# Editing a minibinder against a Microbacterium DUF3263 protein

The target is a DUF3263 domain-containing protein from Microbacterium.

Target sequence: MPTTAELLDFEAAHPTWTGKKEELCISELGLRPARYYVLLHRAAQTREALEHDPITTHRILRRLAAA

Starting minibinder: SITPDEMRMFRHMVAQAAEVFRGIMENGASKEQIEDAKEMLAVIAMMAEQKLQEAAAAQEEDISEEIAEKMEELRRMYEEVMRRRRELQ

Every structure and binding effect described here is a computed prediction, not a measurement.

1. What does M9R do at a position in the binder's first helix where Met9 rests against the target's Trp17 and Tyr37? The predicted effect is strongly negative, and the starting design remains the incumbent, the best design so far. The variant cannot be placed reliably on the target. A likely reason is that this aromatic patch suits an oily side chain better than a charged one.

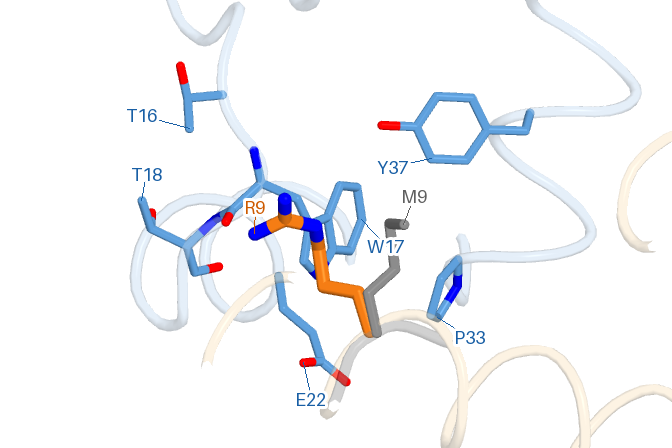
M9R laid onto the earlier design's pose, with the old side chain in gray, the new one in orange and target residues, including Trp17 and Tyr37, in blue. Each close-up shows one of several predicted models, with close polar atoms joined by dashes; the description keeps to bonds found in a majority of the models.

2. How does I44W fare in the binder's second helix, where Ile44 only grazes the target's Ala34? It has a large negative predicted effect and is dropped. No dependable binding arrangement emerges, perhaps because the space beside Ala34 is too small for tryptophan's double ring.

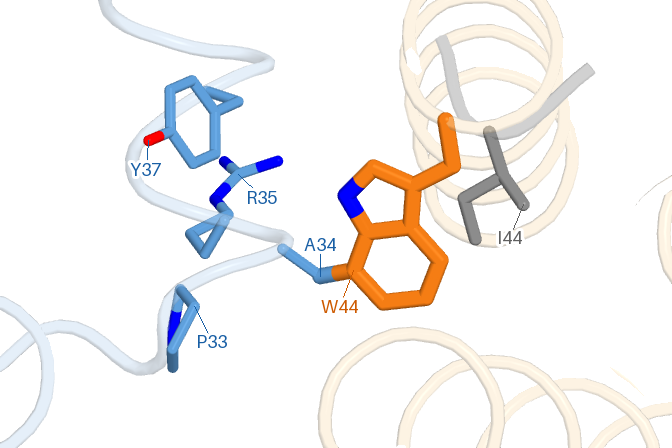
I44W with the target's Pro33, Ala34, Arg35 and Tyr37.

3. What comes of Q16L, given that Gln16 in the binder's first helix lies against the target's Arg32 and Ala34 and hydrogen-bonds to the Ala34 backbone? The prediction is sharply negative, so the incumbent stays. The variant has no trustworthy placement. Leucine is close to glutamine in size, but its side chain cannot form hydrogen bonds, so it probably leaves a polar backbone group without a partner.

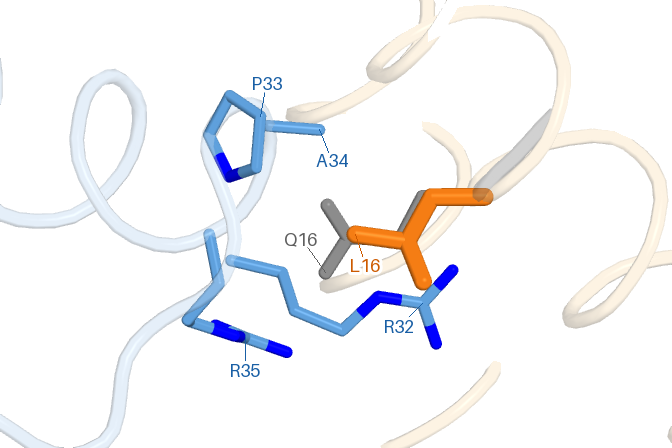
Q16L overlaid on the earlier pose, beside the target's Arg32, Ala34 and Arg35.

4. What if Q16E puts an acid in place of that same glutamine, beside the target's Arg32 and Ala34? The predicted effect is strongly positive, and this variant becomes the incumbent. Glu16 keeps the old contacts and adds a hydrogen bond to the backbone of the target's Arg35, a residue that binder Met40 now touches too. Ala34 and Arg35 sit at the start of a helix, where backbone NH groups typically lack partners. A carboxylate can accept hydrogen bonds through both oxygens, and its charge probably also suits the nearby arginines.

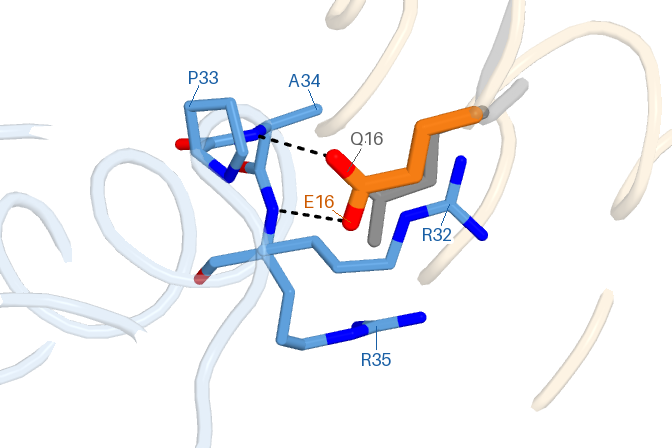
Q16E with the target's Arg32, Pro33, Ala34 and Arg35.

5. Can the aromatic ring of E16F stand in for binder Glu16 and its hydrogen bonds to the target's Ala34 and Arg35? The predicted effect is heavily negative, and Glu16 is kept. The modelling finds no convincing complex. Phenylalanine is bulky and cannot accept those bonds, and either feature could account for the loss.

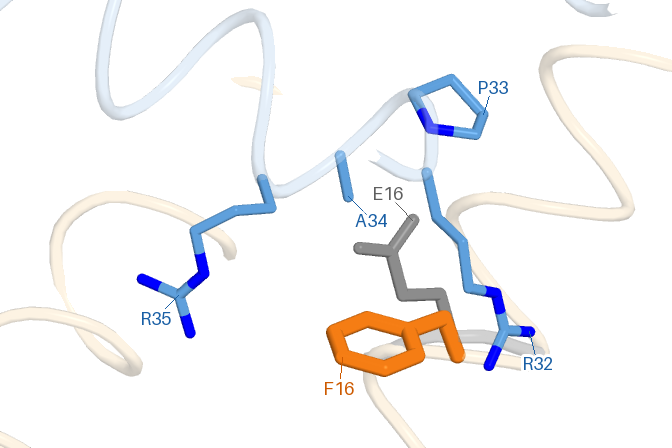
E16F superimposed on the earlier pose, near the target's Arg32, Ala34 and Arg35.

6. Does Q53R matter in the binder's second helix, where Gln53 has no lasting contact with the target? Its predicted effect is neutral, and the edit is not adopted. Arginine finds no steady partner either, so the added charge presumably lies away from the interface.

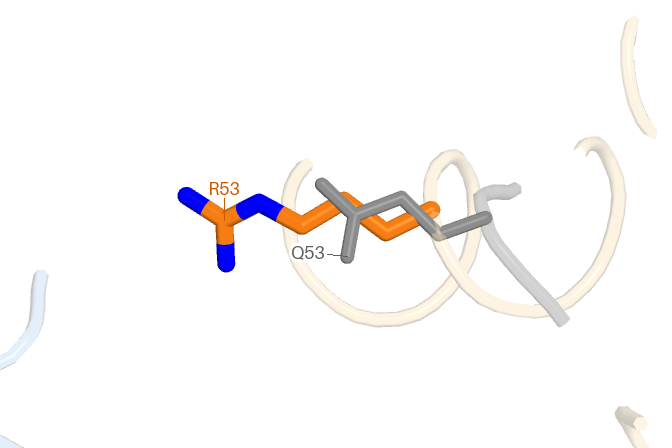
Q53R, with no target residue close enough to draw.

7. What about Q59G, which removes the side chain of another second-helix glutamine with no regular target contact? The prediction is essentially unchanged, and the incumbent keeps Gln59. Glycine also stays clear of the target. It often destabilizes helices, but no such cost is evident here.

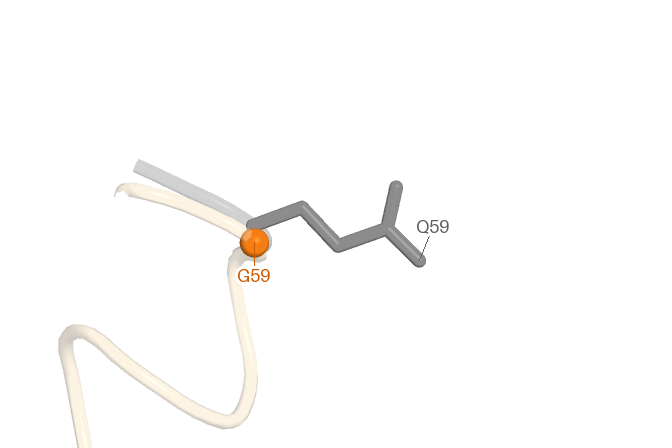
Q59G, with no target residue in drawing range.

8. How does M9K play out, with the incumbent's Met9 nestled against the target's Trp17 and Pro33? A large negative effect is predicted, and methionine stays. Lys9 makes no consistent contact and the binder shifts, so that its Asp5 leaves the target's Thr18 and its Met40 leaves the target's Arg35. Together with M9R, this suggests that position 9 is a hydrophobic anchor that tolerates positive charge poorly.

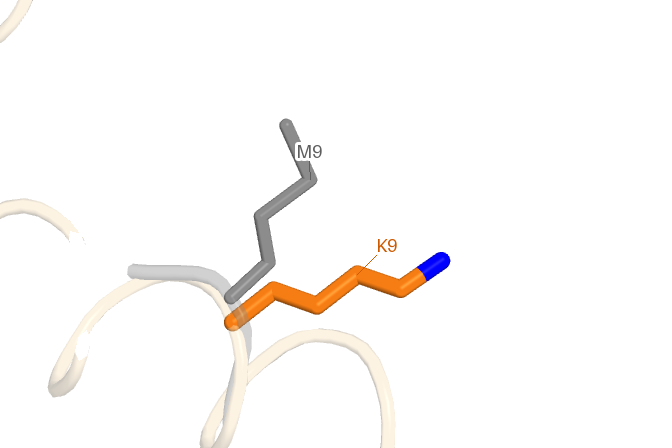
M9K, with the old binder laid onto the new pose and no target residue near enough to draw.

9. What happens when E16K reverses the charge of the binder residue bonded to the target backbone at Ala34 and Arg35? The predicted effect is deeply negative, leaving the incumbent in place. No reliable docked structure results. Lysine is a hydrogen-bond donor at a site that appears to need an acceptor, and the target's Arg32 and Arg35 probably repel it.

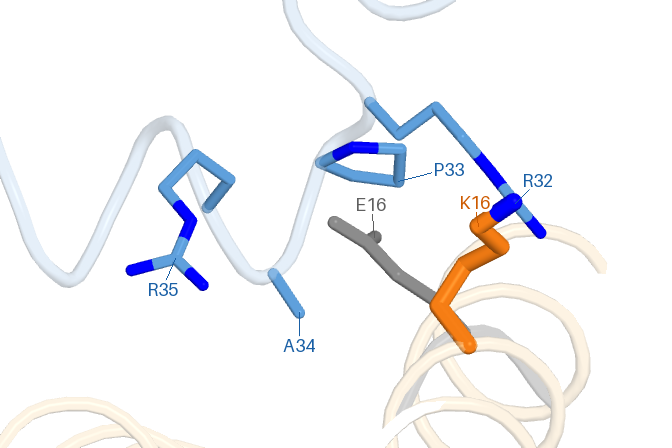
E16K laid onto the earlier pose, with the target's Arg32, Ala34 and Arg35.

10. Does E6D change anything by shortening Glu6, a residue in the binder's first helix that leans on the target's Trp17? The predicted effect is neutral, so Glu6 is retained. Aspartate only brushes the tryptophan, which suggests that this particular contact contributes little.

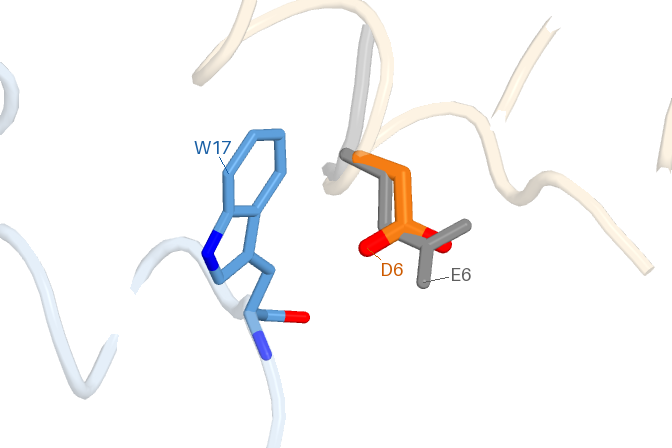
E6D beside the target's Trp17.

11. What does R85Y do in the binder's third helix, where Arg85 makes no sustained contact with the target? The predicted effect is positive, and the incumbent is now Q16E/R85Y. Tyr85 has no steady target partner either, so the contacts do not explain the gain.

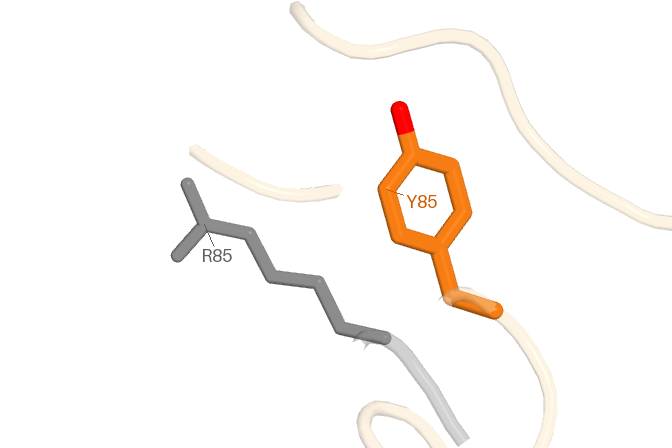
R85Y, with no target residue close enough to show.

12. How does the target respond to H12D, given that His12 in the binder's first helix touches and hydrogen-bonds to the target's Glu22? The prediction comes out neutral, and His12 stays. Asp12 gives up the bond and puts its negative charge near that glutamate. This would usually be unfavorable, but water may screen the charges here.

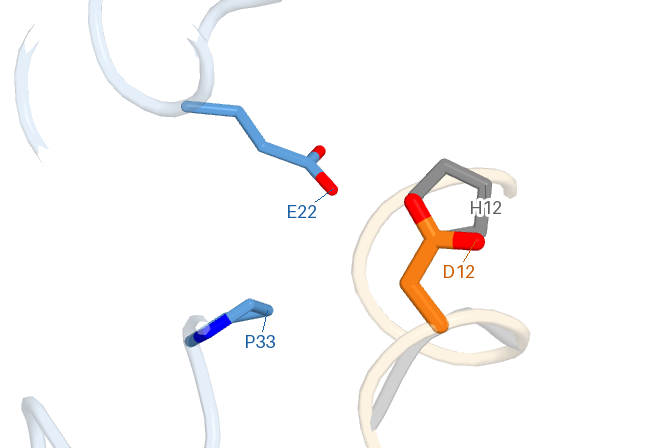
H12D with the target's Glu22 and Pro33.

13. What follows from D36T in the binder's second helix, where Asp36 forms salt bridges with the target's Arg35 and Arg42? No appreciable effect is predicted, and the edit is set aside. Thr36 hydrogen-bonds to Arg42, while binder Met40 gains contact with the target's Val38. These contacts may offset the lost bridges, or the bridges may be worth little to begin with.

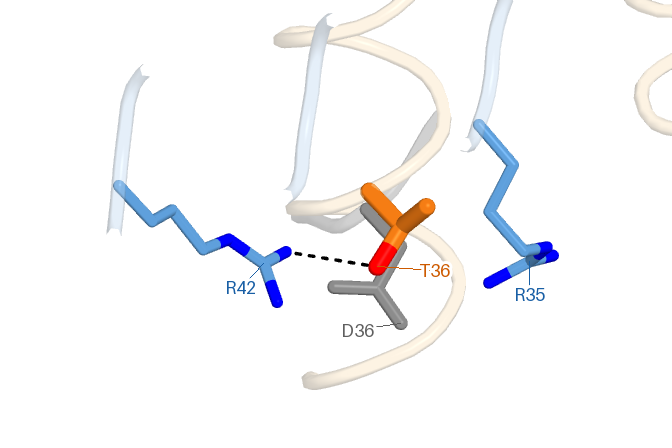
D36T with the target's Arg35 and Arg42.

14. How does I44F do, with the incumbent's Ile44 sitting against the target's Ala34? Its predicted effect is strongly negative, so isoleucine remains. Phe44 still meets Ala34, and the binder's Glu6, Phe10 and Met13 gain contact with the target's Trp17, while binder Met40 loses the target's Arg35. Taken with I44W, this suggests that a large ring pushes the binder into a poorer fit, even as it creates new contacts.

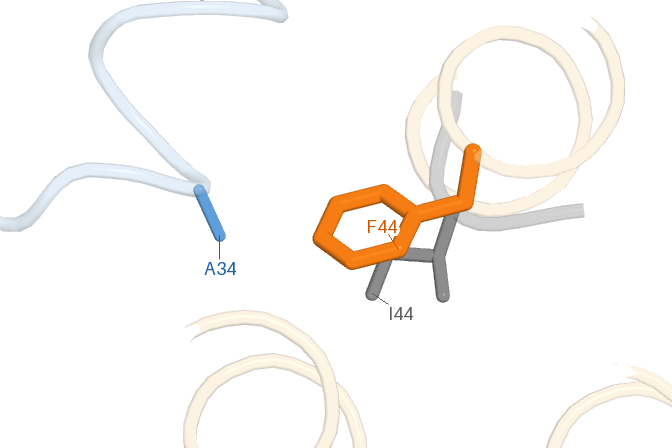
I44F beside the target's Ala34.

15. Can E16M, with its flexible side chain, replace binder Glu16 against the target's Arg32, Ala34 and Arg35? The prediction is negative by a wide margin, and the incumbent holds. Where the variant would sit is uncertain. Methionine should adapt to the space more easily than leucine or phenylalanine, so the missing hydrogen bonds and charge are a likelier cause than shape.

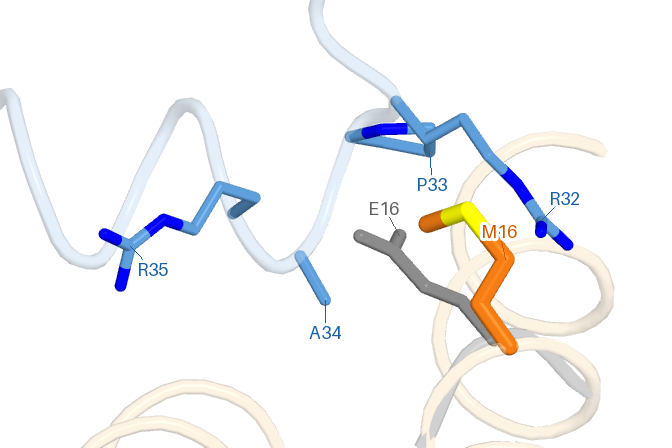
E16M overlaid on the earlier pose, with the target's Arg32, Ala34 and Arg35.

16. What does the charge reversal R22E do to Arg22 in the binder's first helix, which has no persistent target contact? A positive effect is predicted, and the edit joins the incumbent. The binder's new Glu22 has no steady partner, but contacts change elsewhere. Binder Met13 gains the target's Tyr37, binder Met40 gains its Val38 and binder Gln50 hydrogen-bonds to its Arg63 backbone, while binder Val43 loses its His41. A more negative binder may suit this arginine-rich surface at long range, though that is only an inference.

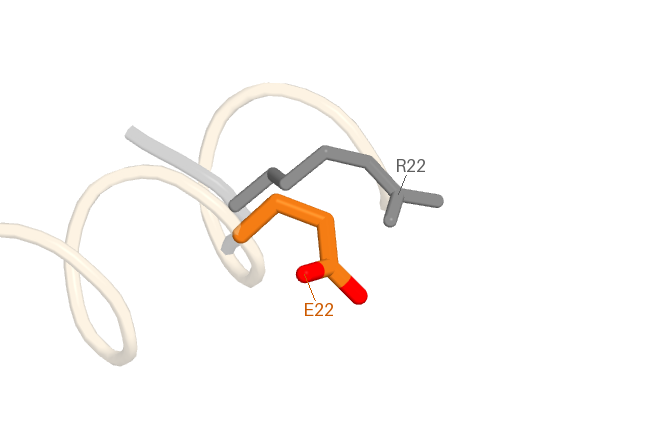
R22E, with no target residue near enough to draw.

The best design overall is Q16E/R22E/R85Y, which has a confidently modelled interface and a strongly positive predicted effect relative to the start.

Final sequence: SITPDEMRMFRHMVAEAAEVFEGIMENGASKEQIEDAKEMLAVIAMMAEQKLQEAAAAQEEDISEEIAEKMEELRRMYEEVMRRYRELQ

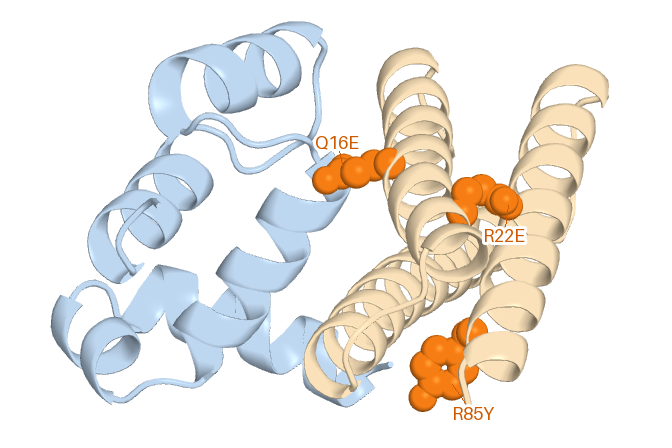
The whole final complex, with the target in pale blue, the binder in pale orange and the side chains of Q16E/R22E/R85Y as orange spheres.

What the predictions favor most clearly is glutamate at binder position 16, accepting hydrogen bonds from the target backbone at Ala34 and Arg35. Glutamine does much less well there, and leucine, phenylalanine, methionine and lysine all leave the binder without a reliable placement. The predictions also favor hydrophobic methionine at binder position 9, against the target's Trp17, and a moderately sized aliphatic residue, isoleucine, at position 44, against its Ala34.

Around these, the binder's Met13, Met40, Val43 and Met47 cover the target helix from Pro33 to His41, and binder Met46 meets the target's Leu64 and Ala67. The binder's Glu19, Asp36, Glu39 and Glu54 pair with target arginines. Of these supporting residues only Asp36 is tested, and it tolerates threonine, much as binder positions 6 and 12 tolerate aspartate. Away from the interface, the predictions prefer glutamate at binder position 22 and tyrosine at 85 to the original arginines, for reasons that remain uncertain. The changes to avoid are a positive charge at position 9, a bulky aromatic at 44 and the loss of the hydrogen-bond acceptor at 16.